# A nanobody against a Clostridium DUF1617 protein

A methionine sat at the middle of the site on the target, a DUF1617 family protein from Clostridium, flanked on its helix by glutamate and lysine side chains. All structures and binding outcomes described here were computed, and none was measured in an assay.

Target sequence: MKITNRELQSKVQVLGMLSNKQLPVKVSYAIAKNINSINKELKIFETEKMKIIKEYAIKDEHGEPKIKDNKFVFIEGKEEECDKKYNELLDIEVDLDVRGINIDELLNSNVNFTPGELMELDFMILE

Starting nanobody: DVQLVESGGGLVQPGGSLRLSCAASGFIPVILEMGWFRQAPGKEREFIGAIAILIDYKFYAVSVKGRFTISRDNSKNTLYLQMNSLRPEDTAVYYCAASLGFSIGENAWNYWGQGTLVTVSS

In silico complex, binder last:
């Protein structure tokens, strides 16, 4: 399926929280496989994020991004350009290989789902 | 929520070494970055170093580079700070922090520990 890096981050957070539930083995396995697939894409995202930070952050004497007050210190006048590139990175679509589950596997569980949890799981539900 | 608990603080002589630990517990969403900060009495909180977990990329503040090393136990959501060649100016409360990786700028660090005191004195 096609998904943005922004959507990957929200989905992996919900899947991570759901992985703490006692779920049927097939469901738990599919969640774990999908977390692993999402993390592979997030590695690429983190690499590109670090490149953007290194391009726009003032460097310390060792060439690493300078941090002050818990945040990166950006080159004066470059903050808007950095933000634009970061949002472009977040909006890039990736092809995610998704392990699906049958909805009946969820319905036969004794686990209660919130509406939000069910919406975030929809991407991995087969008919 | 994620809970971060620091340990390993204490009193140490100048030139000595100390290893801090930060254990993550609770409901653990996917954490992409972890880091160390410190705050001396009457001073602003200072960044020490961090790791981007998925790519094992580490970076450090100039004041500690070459003396402090960040490492992580991949099986246990535990972050370490090895502090060597300690100086009296390293005296501070040391904080662990974690990031979900969504933001580049201000408020990039979503979760904070309670801190552990390190005192470097004769």
């Amino acid at each position: 399926m096609k998904i943005t890096n922004r959507e990957l981050q929200s989905k992996v957070q919900v899947l991570g929280m759901l992985s703490n539930k006692q779920l049927p083995v097939k469901v738990s396995y599919a969640i774990a496989k999908n977390i692993n697939s999402i993390n592979k894409e997030l590695k690429i995202f983190e690499t590109e994020k670090m490149k953007i930070i290194k391009e726009y952050a003032i460097k310390d004497e060792h060439g690493e991004p300078k941090i002050k007050d818990n945040k990166f210190v950006f080159i004066e006048g470059k903050e808007e350009e950095c933000d634009k590139k970061y949002n472009e990175l977040l909006d890039i679509e990736v092809d995610l290989d998704v392990r699906g589950i049958n909805i009946d596997e969820l319905l036969n569980s004794n686990v209660n789902f919130t509406p939000g949890e069910l919406m975030e799981l929809d991407f991995m539900i087969l008919e | 929520d994620v809970q971060l608990v620091e340990s390993g603080g204490g009193l140490v002589q100048p030139g000595g070494s100390l290893r801090l630990s930060c254990a993550a517990s609770g409901f653990i969403p996917v954490i992409l970055e972890m880091g160390w900060f410190r705050q001396a009495p009457g001073k602003e909180r200072e960044f020490i170093g961090a790791i981007a977990i998925l790519i094992d990329y580490k970076f450090y503040a100039v004041s500690v580079k070459g003396r402090f090393t960040i490492s992580r136990d991949n099986s246990k959501n535990t972050l370490y700070l090895q502090m060597n060649s300690l100086r009296p100016e390293d005296t501070a409360v040391y904080y662990c922090a974690a990031s979900l990786g969504f933001s580049i700028g201000e408020n990039a660090w979503n979760y904070w520990g309670q801190g552990t005191l390190v005192t470097v004195s004769s």

Residues were numbered sequentially along each chain, not by an antibody scheme. Of the nanobody's three binding loops, CDR1 initially lay by target Val12 and Gln13, CDR2 followed the helix bearing Met50, and CDR3 reached Lys49, Ile53 and Tyr86. The framework met the target loop around Ile67. Each variant was made from the best design so far, called the parent.

## The binding loops and the helical face

Glycine in place of binder Ser99 strengthened predicted binding and was carried forward. Neither residue at this CDR3 position touched the target steadily. Elsewhere, the backbones of binder Gly26 and Pro29 gained hydrogen bonds to target Asn20 and Asn39, while binder Phe102 traded a backbone bond to target Tyr86 for contact with Ile67. Glycine's flexibility may have let the loops settle differently.

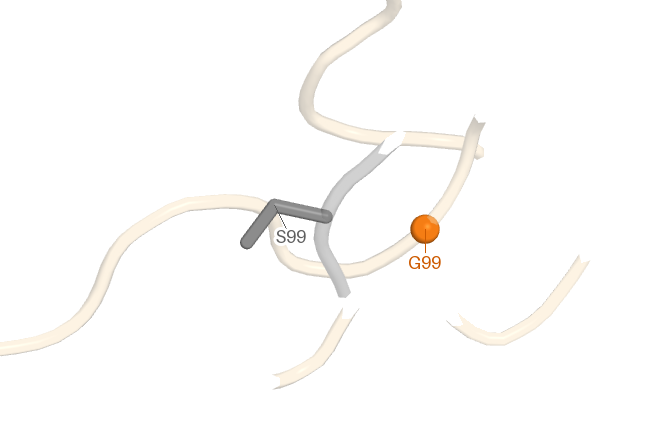
Glycine (orange) in place of binder Ser99 (gray), with no target residue (blue in other close-ups) near enough to be drawn. Throughout, dashed lines are the polar contacts of just the one model drawn; the text counts only contacts that most of the models share.

With threonine in place of Ile28 and lysine in place of Leu54, the nanobody was predicted to be a worse binder, and the parent was kept. Position 28 made no steady contact either way. In CDR2, Leu54 had rested against target Leu42 and Lys43; lysine kept Lys43 and formed hydrogen bonds with Asn39 and Glu46, but left Leu42. The polar bonds may not have repaid that hydrophobic loss, though neither replacement was tested alone.

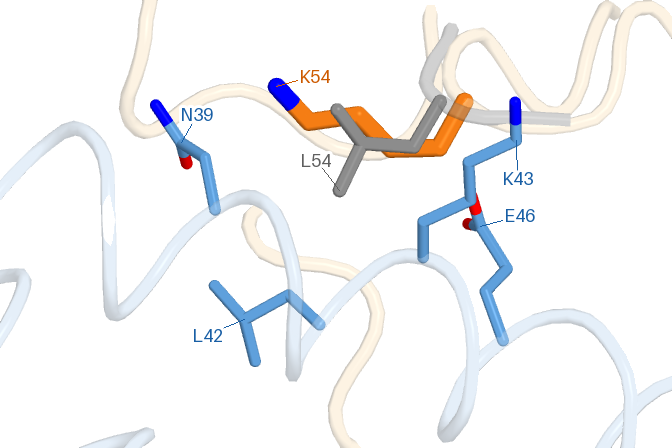
Lysine in place of binder Leu54, with target Asn39, Leu42, Lys43 and Glu46.

The calculation placed asparagine in place of binder Val30 about level with the parent, which was retained. Asparagine preserved the contact with target Val12 and added a hydrogen bond to Asn39. The CDR1 backbone, however, lost its bonds to target Asn20 and Asn39, so gains and losses may have cancelled.

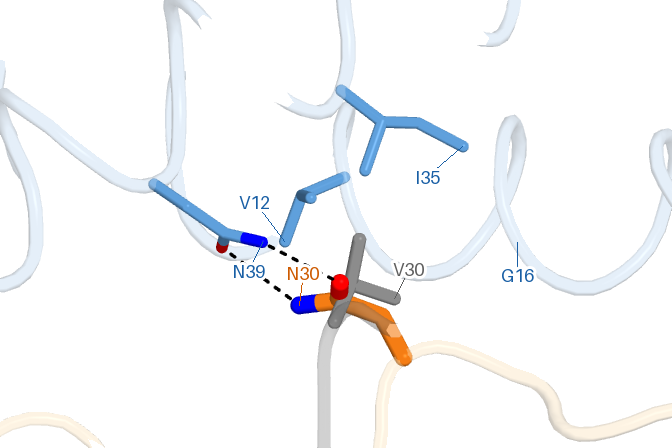
Asparagine in place of binder Val30, with target Val12, Gly16, Ile35 and Asn39.

What valine in place of Ile104 and alanine in place of Gly105 did to the nanobody's predicted binding was strengthen it, and both were carried forward. Ile104 had lain among target Ile52, Ile53, Phe74, Cys82 and Tyr86. The smaller valine met Lys49, Ile53 and Tyr86, while the alanine only grazed target Lys71.

The whole nanobody shifted. Its Val62 formed a backbone-to-backbone hydrogen bond with target Ile67, and its Glu33 lost both an unfavorable approach to target Glu46 and a salt bridge with Lys49. The benefit may have come from this new seating and could not be assigned to either replacement.

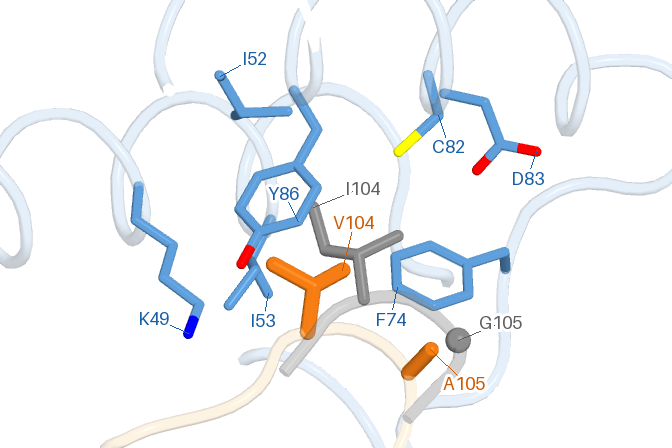
Valine and alanine in place of binder Ile104 and Gly105, with target residues including Lys49, Ile53, Phe74 and Tyr86.

Isoleucine in place of Pro29 in CDR1 gave what was expected to be a worse binder. The backbone hydrogen bond to target Asn39 gave way to side-chain contact with Ile35, and binder Ile28 left target Gly16. Proline's ring may have supported a loop shape that the branched isoleucine did not.

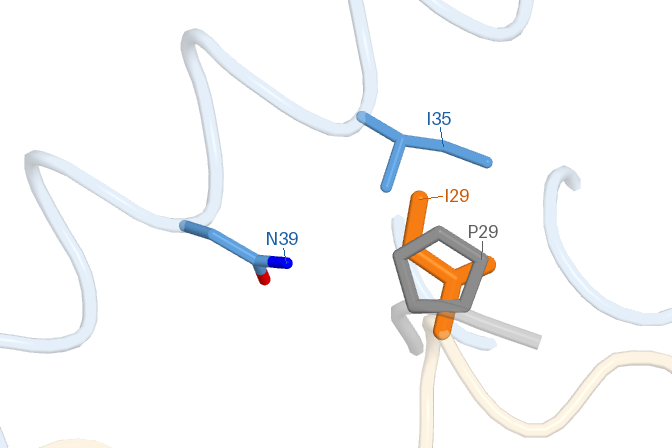
Isoleucine in place of binder Pro29, with target Ile35 and Asn39.

Histidine in place of binder Leu54 fell far below the parent in predicted binding. Leucine had fitted against target Asn39, Leu42 and Lys43, whereas histidine reached only Lys43. Binder Phe102 also lost contact with target Glu46. A flat, polar ring probably suited the surface around target Leu42 poorly.

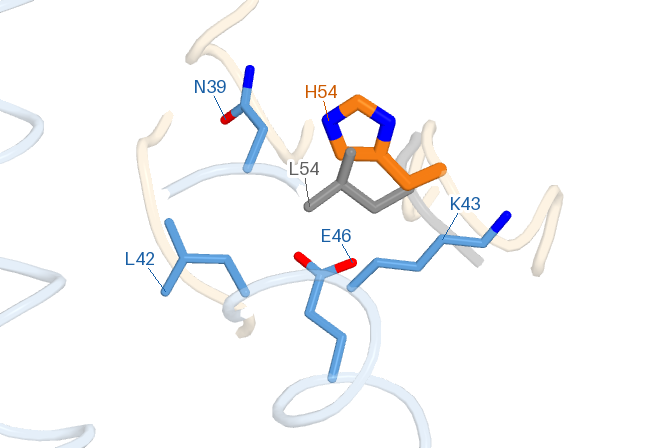
Histidine in place of binder Leu54, with target Asn39, Leu42, Lys43 and Glu46.

## Around the Met50 helix

Together, glycine in place of binder Val30 and methionine in place of Phe102 weakened modelled binding. Valine had covered target Val12, Gly16 and Ile35, but glycine scarcely reached Val12. The phenylalanine ring had spread across target Glu46, Lys49, Met50 and Ile53, while methionine kept only the backbone hydrogen bond to Lys49. Either loss of packing could have accounted for the decline.

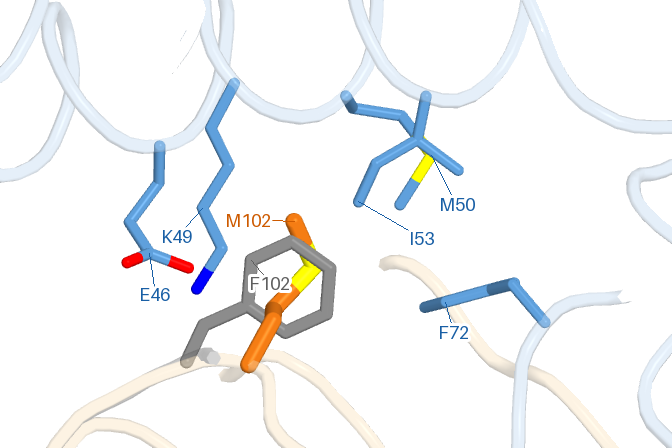
Methionine in place of binder Phe102, with target Glu46, Lys49, Met50, Ile53 and Phe72.

A variant with tryptophan in place of Phe59 and phenylalanine in place of Ser103 was predicted to be a far worse binder. Tryptophan held target Ile67 and Phe72 but lost Met50. The new phenylalanine lay against target Lys49 and Ile53, where serine had only brushed Lys49. Meanwhile, CDR1 lost contacts with target Gly16 and Asn39, suggesting that added bulk at one or both positions disturbed the wider fit.

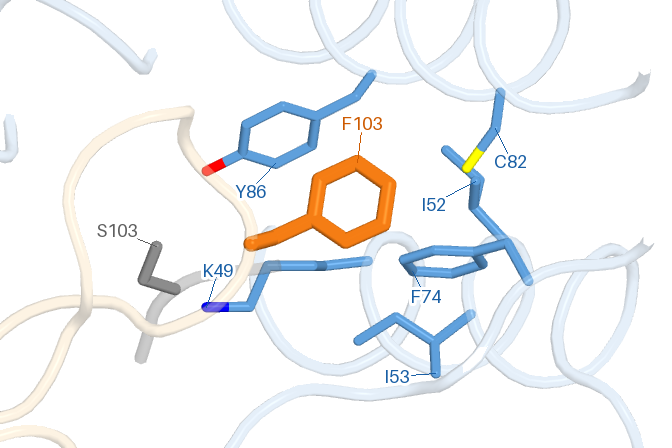
Phenylalanine in place of binder Ser103, with target residues including Lys49, Ile53 and Tyr86.

Valine in place of binder Ala52, combined with valine in place of Ile55, was computed to rank far below the parent. Val52 pressed against target Glu46, which alanine had hardly reached. Position 55 exchanged firm contact with target Glu46 and Thr47 for glancing contact with Lys43 and Thr47, and the backbone bond between binder Val62 and target Ile67 disappeared. The pair may have unsettled CDR2 on the helix.

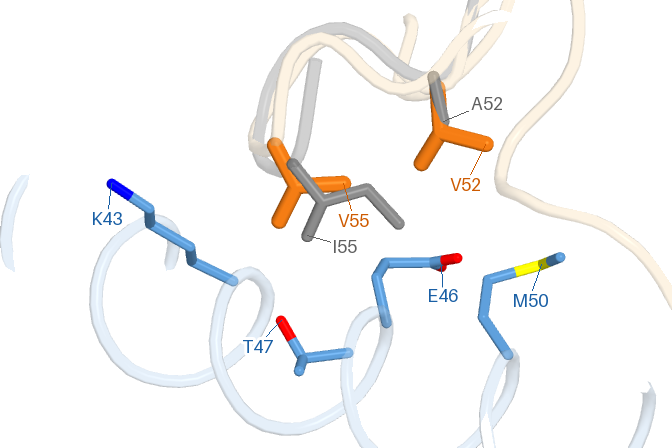
Valines in place of binder Ala52 and Ile55, with target Lys43, Glu46, Thr47 and Met50.

The effect of phenylalanine in place of binder Tyr57 was to weaken predicted binding. The ring still lay against target Met50 and Lys54, but without the hydroxyl it made no hydrogen bond to Glu64. Binder Val62 also lost its backbone bond to target Ile67. The hydroxyl therefore probably helped secure the nanobody to the target loop.

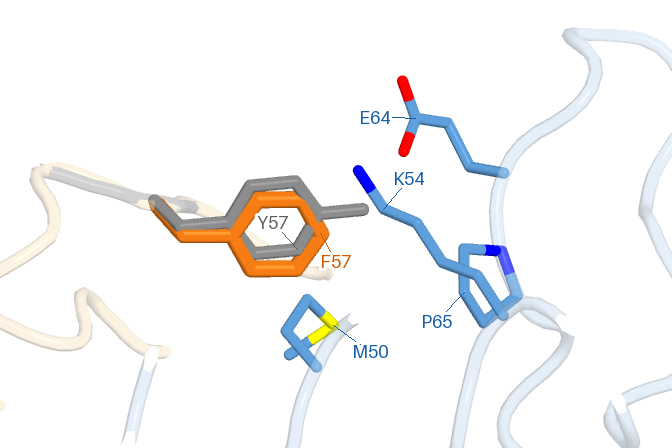
Phenylalanine in place of binder Tyr57, with target Met50, Lys54, Glu64 and Pro65.

The prediction marked the variant with tyrosine in place of Ala52 as a worse binder. Tyrosine reached target Met50, whereas alanine had just skimmed Glu46. However, binder Ile28, Val30 and Leu54 lost their respective contacts with target Gly16, Ile35 and Asn39. The large ring apparently made its own contact at the expense of others.

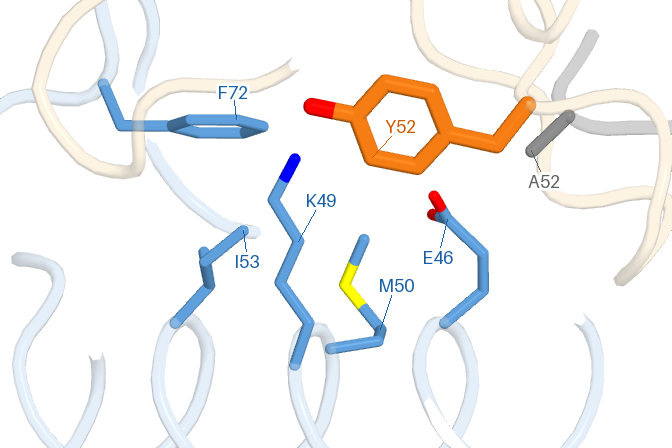
Tyrosine in place of binder Ala52, with target Glu46, Lys49, Met50, Ile53 and Phe72.

Modelled against the target, phenylalanine in place of binder Leu54 came out below the parent. The ring retained target Asn39 and Lys43 but lost Leu42, as lysine and histidine had. Hydrophobicity alone thus seemed insufficient, and leucine's branched shape probably mattered too.

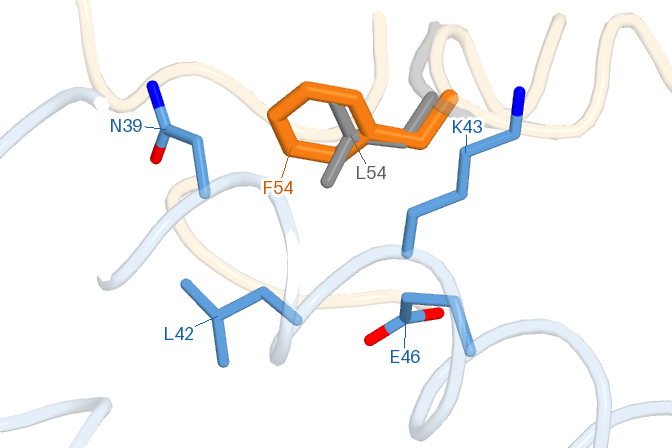
Phenylalanine in place of binder Leu54, with target Asn39, Leu42, Lys43 and Glu46.

## The Ile67 loop and the Gln13 edge

Leucine in place of binder Phe59 left predicted binding about as it was, and the parent stayed. Leucine kept target Ile67 and Phe72 while giving up Met50, and binder Tyr57 gained a hydrogen bond to target Lys54. An aromatic ring did not appear essential at this position.

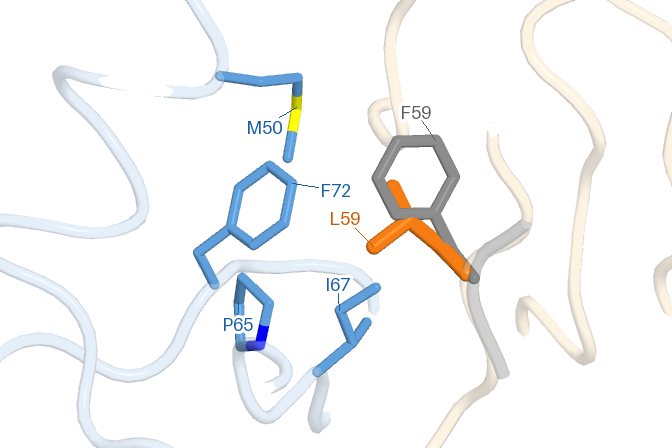
Leucine in place of binder Phe59, with target Met50, Pro65, Ile67 and Phe72.

Valine in place of Phe59 was expected to make the nanobody a worse binder. The shorter side chain held target Ile67 but reached neither Met50 nor Phe72, and binder Phe102 lost target Glu46. The comparison with leucine suggested that valine was too small to fill this space.

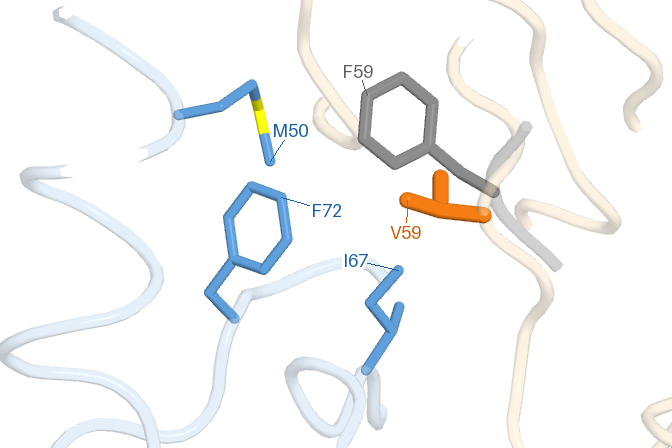
Valine in place of binder Phe59, with target Met50, Ile67 and Phe72.

The calculation put valine in place of binder Ile55, together with proline in place of Phe59, below the parent. Valine kept target Glu46 and Thr47 and added Met50. Proline lost target Met50 and Phe72 and only grazed Ile67, while binder Leu54 came away from target Asn39 and Leu42. The contacts pointed more toward proline, but the replacements were not separated.

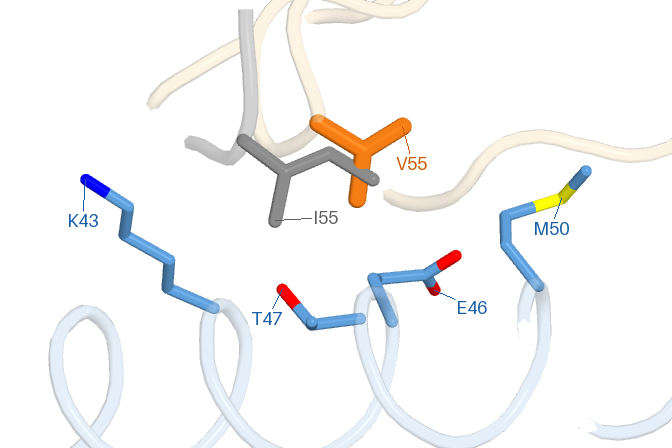
Valine in place of binder Ile55, with target Lys43, Glu46, Thr47 and Met50.

Asparagine in place of binder Pro29 and phenylalanine in place of Leu100 jointly strengthened predicted binding, and both were kept. Asparagine lightly touched target Ile35 and Asn39 without proline's backbone bond, and phenylalanine rested on target Gln13 as leucine had. Binder Phe27 gained target Asn20, and binder Val62 gained Lys66 and Lys68. Other contacts were lost, including that of binder Phe59 with target Phe72, so the contacts did not clearly explain the improvement.

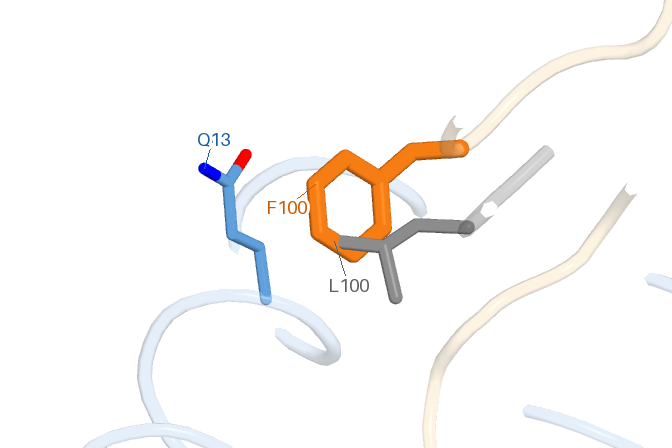
Phenylalanine in place of binder Leu100, with target Gln13.

## The whole interface

This last variant was the best overall and was predicted to bind far better than the starting nanobody. It carried Asn29, Gly99, Phe100, Val104 and Ala105.

Final nanobody: DVQLVESGGGLVQPGGSLRLSCAASGFINVILEMGWFRQAPGKEREFIGAIAILIDYKFYAVSVKGRFTISRDNSKNTLYLQMNSLRPEDTAVYYCAAGFGFSVAENAWNYWGQGTLVTVSS

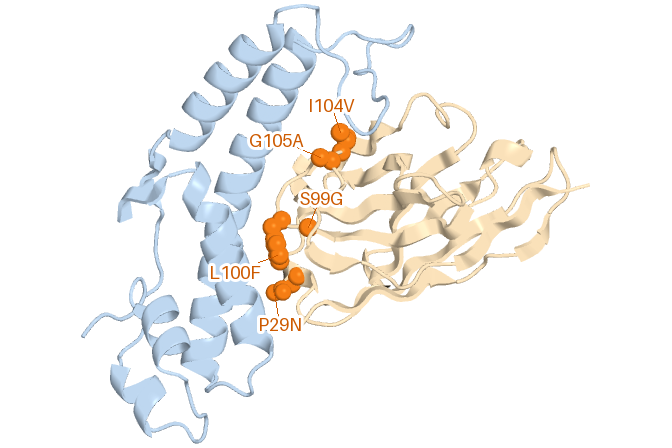
The final complex, with the target pale blue, the binder pale orange and the side chains that differ from the start as orange spheres.

The predictions favored a CDR2 that kept its original side chains along the target helix. They preferred leucine at binder position 54, against target Asn39, Leu42 and Lys43, and tyrosine at 57, with its ring on target Met50 and its hydroxyl bonded to Glu64. A small residue suited position 52, and phenylalanine or leucine suited 59, beside target Ile67. Binder Ile55 covered target Glu46 and Thr47, although it was never replaced alone.

Around this core, the favored design set hydrophobic Phe27 and Val30 near target Gly16, and aromatic Phe102 across target Lys49, Met50 and Ile53. Its Phe47, Val62 and Val104 lay against the target's Ile67 loop, and its Lys65 formed a salt bridge with target Asp60. Glycine was favored at binder position 99, while Val104 with Ala105 and Asn29 with Phe100 were supported only as pairs.

The predictions argued against rings at binder position 54, a bulky residue at 52, isoleucine at 29, a short side chain at 59 and loss of the hydroxyl at 57. They generally did not favor a new local contact when it came with lost packing elsewhere along the helices.